Target, a DUF2634 domain-containing protein from Bacillota: MLRRQNQLREYIKPNVILPLSLHDTRISDIVIENDTITFVFDDGIYIIEDKEAVRSGKATVSFYNVDFDFCRVSCIERNFYRKQMDIRDFAKKLAQDLVIIEIIDETYGYNQAKFSCIIITEEQWIDCHIDIYHFGPMKYLWEEGKE

Starting design, a 94-residue minibinder: GRVLAKVTKRAESPDREIIVIVGAVEQPDGGEPVVRVLVFEFPKEDGREPSKKLSIVFPASPLDEEELKKASPEAQEAIREAYEELREKLRARQ

The predicted pose of the binder on its target:
């Protein structure tokens, strides 16, 4: 008599902590060239050193080999209903407005980077989500902060 | 109107973070661009709710010192730095 033994398979996903944090930082510009999206952070990002967050100088975060068909920007304006737009159109609108985009949360997985954001304008705050689908890496470049 | 260029600067005080945006904005009638300045202050301890302190519109000529005095000293310095940088950006577009 053969009994097929059900063996439990195990995988332990480590809790990876990045050496950088975009939480509570601000996107000043979104630059799109070919298949690359670049977030520009004029007022910097956080660098994690010895469990302390140190604010950098000007920084950029680039997403390579982006598939724009699966990128979205979803905004809730004045609590009425969610509006969706193409990230390329969103980048154009951002360049034409005096606004700040603050990142509240960042989430990564399945070739996606997802950002919960607040768009801060002269008149109102708008809840927004930015979803970026990319086959390539993310690259962080930053200047040292002020002393 | 359409934003021709903008500059963002950050300033700090012991209890708040200050973000300044200075932009050159086209007028609807095609006249000389104006300069708009927005100042946002964020309390460092509470983090998430700015108080908007100042919204100013200037001609593209020198900043109006009386309006500028409404901002904190740290914000005034950031505004001046941003304004000079904005002027360089506008010059480079010509």

The site centers on a hydrophobic stretch of the target formed by L98, V99, I100 and I120, with W125 to one side and the helical L94, A95 and Q96 to the other. Charged target residues, including R26, D42, D43, R55, E102 and E122, surround it. The binder approaches mainly with its strands.

All structures and binding outcomes here come from computation, not measurement. Each step adds mutations to the parent, the best design so far, and is judged against it.

## Step 1: R36M + P50E

R36M + P50E leaves predicted binding about the same. In the binder's third strand, M36 keeps arginine's contact with target L98 but cannot form its salt bridge to E122. Loop residue 50 leaves target W125. Neither lost contact seems essential, and the parent stays.

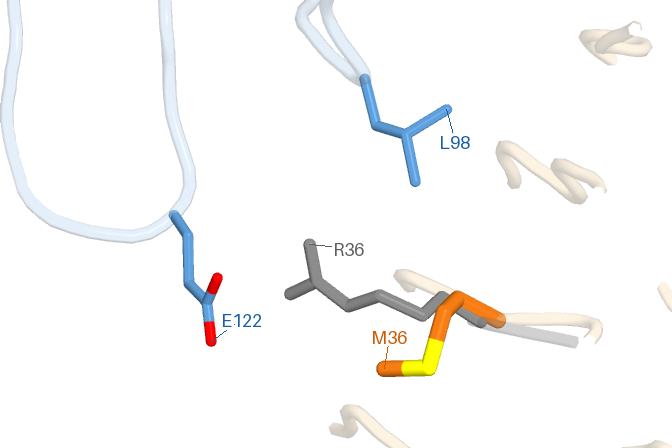
R36M beside target L98 and E122, with the old side chain gray, the new one orange and target residues blue. Dashes in these pictures mark polar contacts in a single prediction; the text goes by what most predictions agree on, which may be fewer bonds.

## Step 2: K6S + R48E

With K6S + R48E, computed binding goes down. Binder K6, in the first strand, hydrogen-bonds to the backbone of target L94 and D97 and lies against L98. Serine is too short to do the same. In the binder's loop, E48 gives up arginine's salt bridge to target D24 and its contact with I104. Either change could be responsible, and both are dropped.

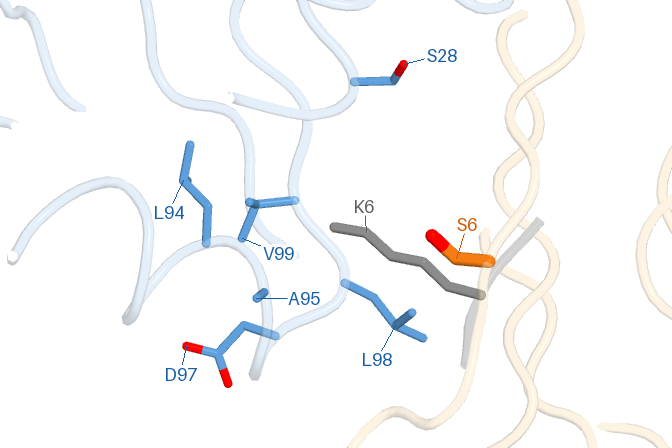
K6S with target L94, D97, L98 and their neighbors.

## Step 3: G23M + G47Y

The modelled interface deteriorates with G23M + G47Y. Methionine in the binder's second strand rests on target L98, which glycine only grazed, while loop residue Y47 just brushes target W125. Binder V3 and K6 both lose L98, so the added bulk may displace existing packing. The parent is kept.

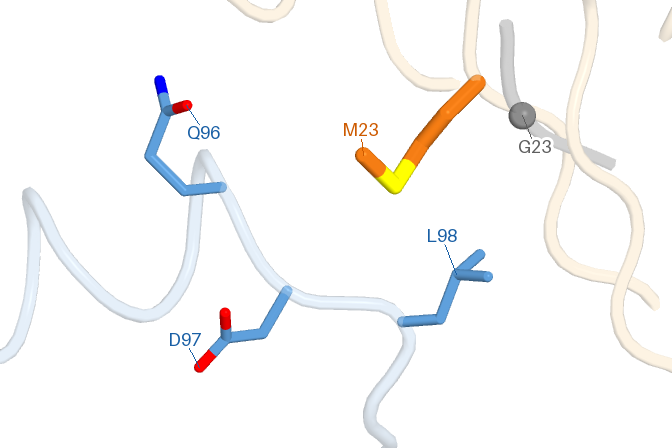
G23M near target Q96, D97 and L98.

## Step 4: K6H + E17D + F42E + E49P

K6H + E17D + F42E + E49P is predicted to bind much more weakly and is discarded. No reliable pose emerges, so only the old contacts can be read. In the parent, K6 bonds to the target backbone, E17 pairs with target R26 and R55, F42 covers target I120, and E49 touches target W125. A carboxylate facing I120 is plausibly costly, but the effects cannot be separated.

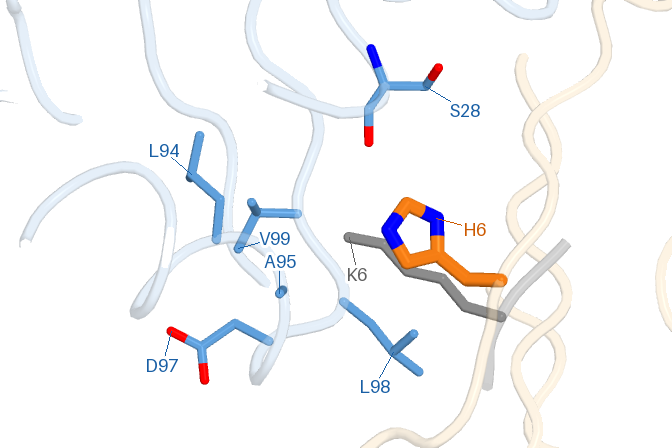
K6H alongside target L94, A95, D97 and L98.

## Step 5: K6S + E17D + I19P + F40R

Computed binding falls sharply for K6S + E17D + I19P + F40R, which is also set aside. Again the binder cannot be placed with confidence. Besides shortening residues 6 and 17, this variant removes two central hydrophobic side chains: I19, on target R26 and I100, and F40, on target I100, I120 and T121. Proline tends to disrupt a strand, and arginine is a poor match for a nonpolar surface.

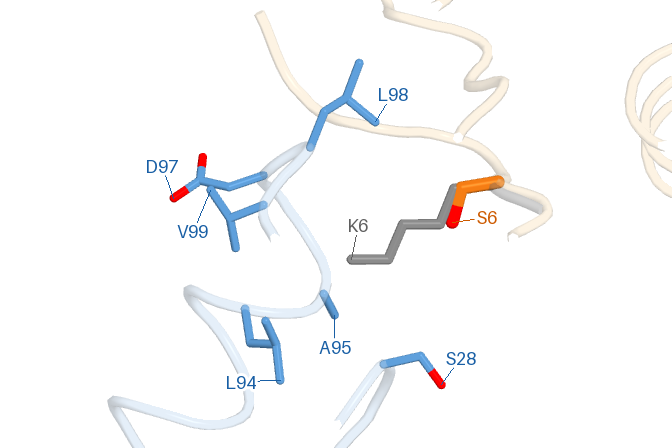
K6S near target L94, D97 and L98, with the variant superimposed on the parent's pose.

## Step 6: R48P + S55A

R48P + S55A makes little difference to predicted binding, so the parent remains. Proline abandons target D24 and I104, and alanine in the binder's fourth strand cannot make serine's hydrogen bond to target E122. These contacts look dispensable, which casts more suspicion on K6S, or on the new negative charge, in step 2.

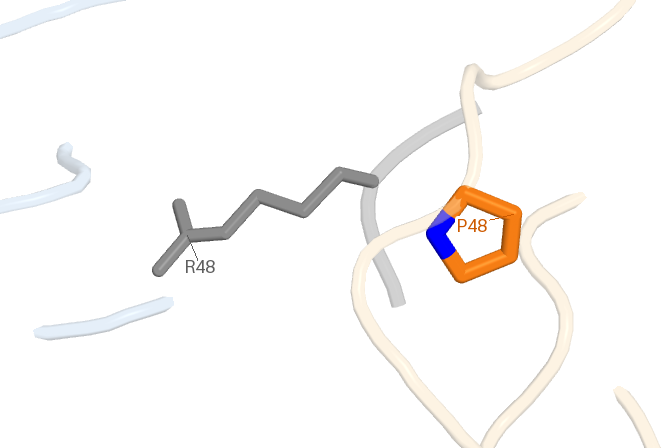
R48P, with the old binder superimposed on the new pose and no target residue near enough to show.

## Step 7: I21V + L38M + R48L + E49Y

The modelled interface improves with I21V + L38M + R48L + E49Y, and this becomes the parent. The smaller V21 keeps target L98 but releases V99 and I100, while M38 touches target L98 and E122 as leucine did. In the loop, L48 and Y49 both lie against target W125, replacing two charged side chains with ones suited to an aromatic ring.

Elsewhere, binder T8 gains a backbone hydrogen bond to target D42, K6 reaches target A95, and K53 meets target E122. Binder V3 loses L98, P50 loses W125, and S55 loses its bond to E122. The binder seems to settle differently, and no single mutation can take the credit.

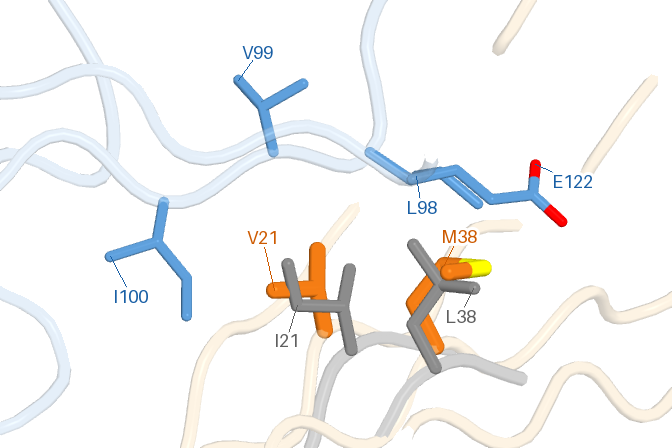
I21V and L38M facing target L98, V99, I100 and E122.

## Step 8: V3N + F42Y

V3N + F42Y sends computed binding far down and is not kept. N3, in the binder's opening loop, retains valine's contacts with target Q96 and adds a hydrogen bond to the A95 backbone. Y42 holds target I120 but loses I100, and binder F40 slips off target T121. Both mutations add polarity, and the tyrosine hydroxyl may sit badly near the isoleucines.

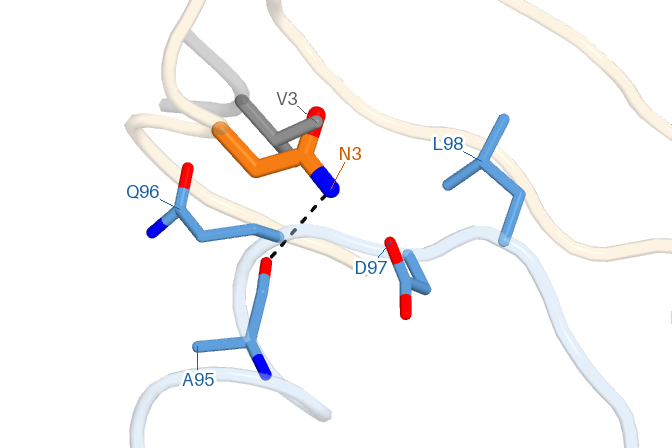
V3N next to target A95, Q96, D97 and L98.

## Step 9: I19R + G23I

With I19R + G23I, the design is predicted to bind far more weakly, and the parent stands. There is no dependable pose to inspect. Arginine would bring a positive charge to where I19 rests on target R26 and I100. Isoleucine at 23 might crowd target L98, as suspected for methionine in step 3.

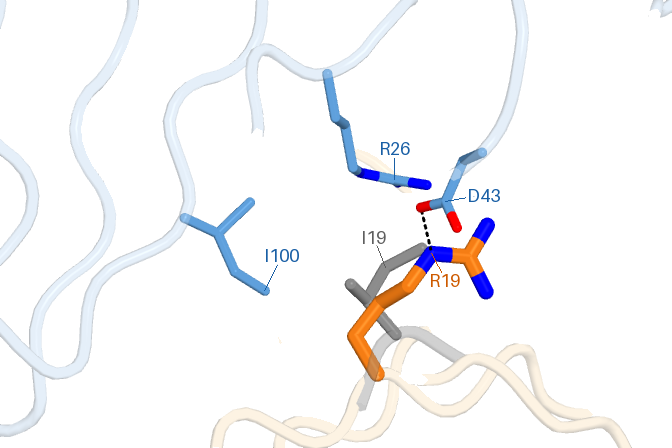
I19R with target R26, D43 and I100.

## Step 10: P50D + E85W

Computed binding goes up with P50D + E85W, and both are carried forward. In the binder's second helix, E85 sat near target D42, a like charge. Tryptophan removes that pairing and only skims target K58. D50 gives up proline's contact with target I120. Binder V7 gains target D42, while R36 loses target L98 and E122. Relief of repulsion is a plausible explanation, since the new side chains add almost no packing.

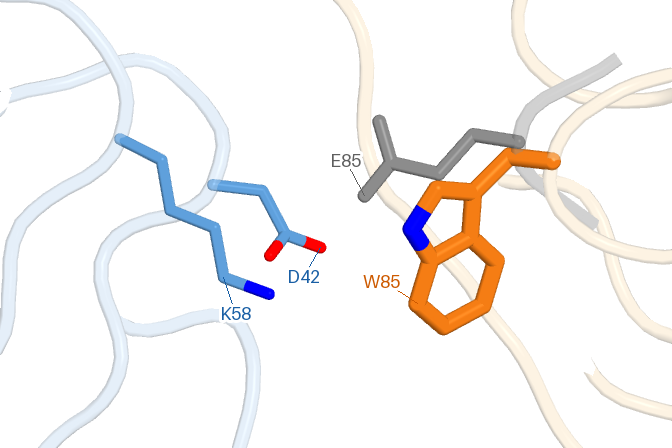
E85W near target D42 and K58.

## Step 11: V7R + I19G

V7R + I19G is predicted to bind more weakly and is dropped. R7, in the first strand, adds a salt bridge to target D42 but also nears the positive K58. Glycine at 19 hardly reaches target R26 and I100, and binder F42 loses I100 too. Uncovering that hydrophobic residue probably outweighs the new ion pair.

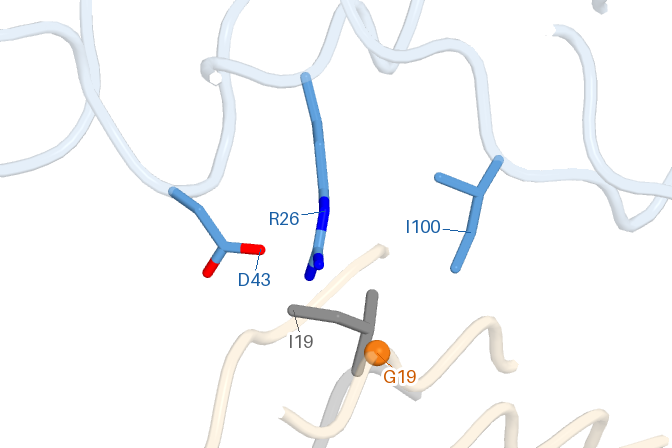
I19G opposite target R26, D43 and I100.

## Step 12: F42W + P62K

F42W + P62K improves the modelled interface, giving a new parent. In the third strand, W42 sits on target I100, whereas phenylalanine touched both I100 and I120. Loop position 62 has no lasting target contact before or after, and binder V7 loses target D42. The larger ring may fit this surface better, but the contacts do not explain the gain.

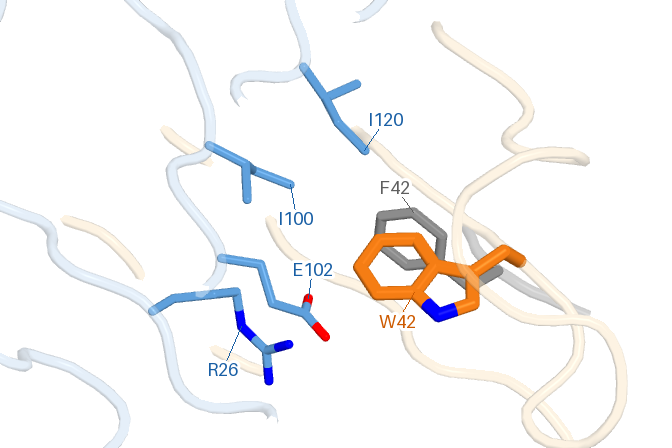
F42W among target R26, I100, E102 and I120.

## Step 13: V21I + K53R

Predicted binding weakens with V21I + K53R, so V21 and K53 stay. Restoring isoleucine adds target V99 to the L98 contact. R53, in the fourth strand, stays against target E122 and swaps packing on T121 for a hydrogen bond to its backbone. These contacts offer no clear cause, though the larger side chains may fit less comfortably.

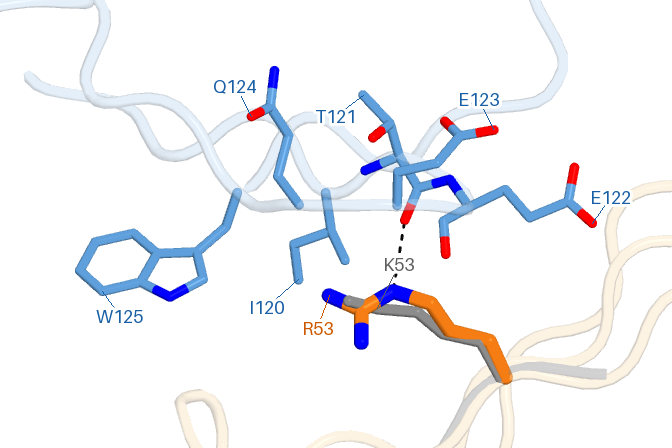
K53R with target T121, E122 and surrounding residues.

## Step 14: L48R + Y49E

L48R + Y49E leaves computed binding essentially level, and the parent is retained. By now L48 lies against target E102, I118 and I120, and Y49 against I118 and W125. Arginine trades that packing for a salt bridge to E102, while glutamate scarcely meets W125. Binder W42 picks up target I120, which may help compensate. The loop tolerates its original residues here, so it may not have driven the gain in step 7.

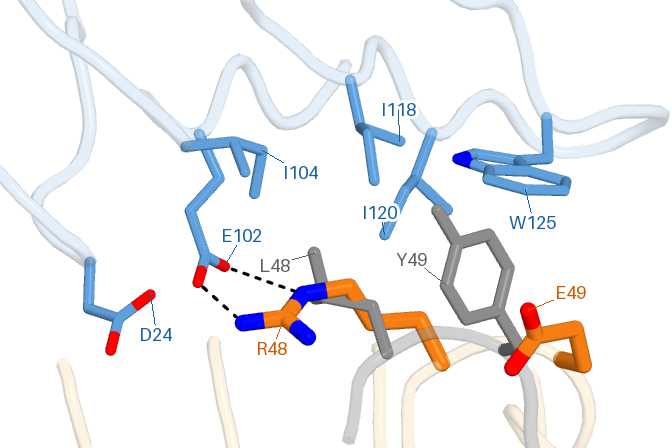
L48R and Y49E near target E102, I118, I120 and W125.

## Step 15: V3I + I19E + L48E + K53Y

The modelled interface deteriorates badly with V3I + I19E + L48E + K53Y, and none is kept. I3 adds target L98 as binder K6 loses it. E19 forms a salt bridge with target R26, but puts a charge against I100 and close to the acidic D43. E48 loses leucine's contacts, perhaps repelled by target E102. Y53 hydrogen-bonds to target E122 but leaves T121. The two glutamates are the likeliest liabilities.

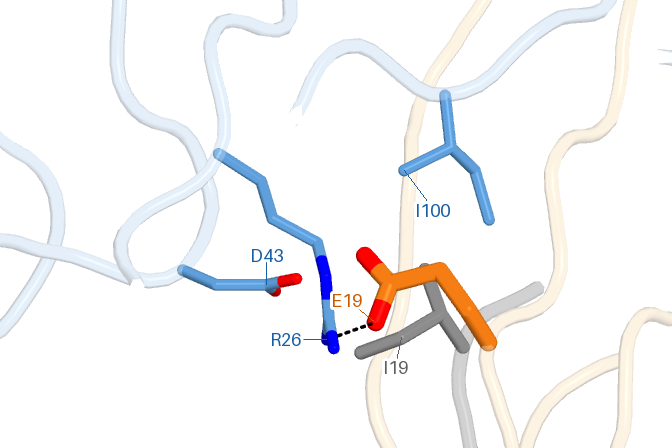
I19E beside target R26, D43 and I100.

## Step 16: M38K + F40M

For M38K + F40M, computed binding drops steeply, and the parent holds. Both third-strand positions keep their partners: K38 touches target L98 and E122, adding a salt bridge to the latter, and M40 touches target I100, I120 and T121. The cost may lie in placing a charge beside L98, or in replacing a broad, rigid ring with a flexible chain.

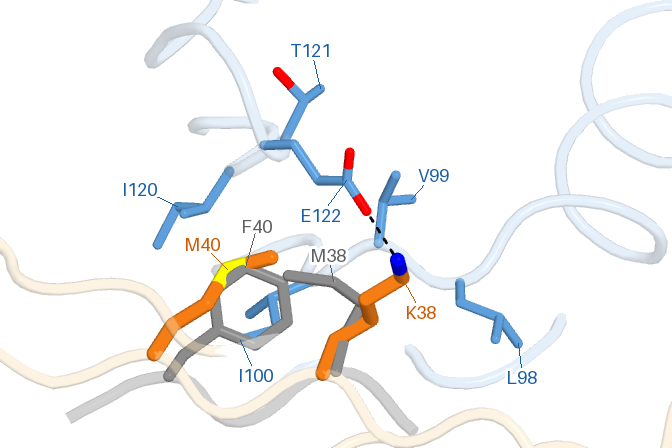
M38K and F40M across target L98, I100, I120, T121 and E122.

## Step 17: E12R + E17K

E12R + E17K is predicted to bind more tightly and is adopted. Loop position 12 makes no persistent target contact in either form. In the second strand, K17 exchanges glutamate's salt bridge with target R26 for one with E102, despite now sharing R26's charge. Binder W42 gains target I120, and L48 gains target I104. The new pairing may draw this edge into closer packing, although R12 could contribute from a distance.

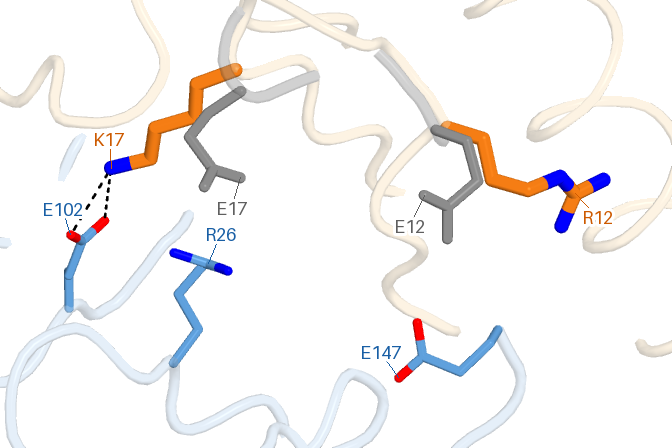
E17K and E12R with target R26, E102 and E147.

## What the predictions favor

The best design comes from step 17, has a confidently modelled interface, and is predicted to bind much more tightly than the start: GRVLAKVTKRARSPDRKIIVVVGAVEQPDGGEPVVRVMVFEWPKEDGLYDSKKLSIVFPASKLDEEELKKASPEAQEAIREAYEWLREKLRARQ

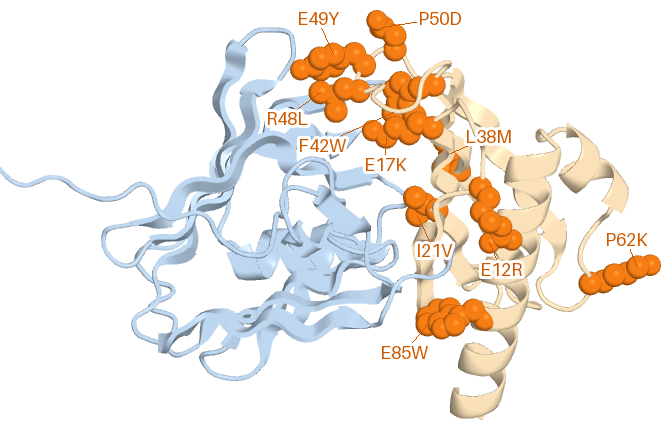
The final complex, with the target pale blue, the binder pale orange and side chains that differ from the start as orange spheres.

Because mutations always come in groups, preferences at single positions are inferences. The predictions favor a hydrophobic center on the binder: isoleucine at 19 over target I100, phenylalanine at 40 over I100 and I120, and tryptophan at 42 beside them. Target L98 appears best served by a compact valine at 21 and an uncharged methionine at 38, with glycine leaving room at 23.

Around this center, they favor lysines at binder position 6 for the target backbone at L94 and D97, at 17 for E102, and at 53 against T121 and E122. Binder loop positions 48 and 49 accept either leucine and tyrosine or arginine and glutamate.

The changes to avoid are those seen only in designs predicted to bind more weakly: charge, glycine or proline at binder position 19, replacement of K6 or F40, bulk at 23, glutamate or tyrosine at 42, and glutamate at 48. An extra salt bridge or hydrogen bond does not appear to make up for disturbing the hydrophobic center.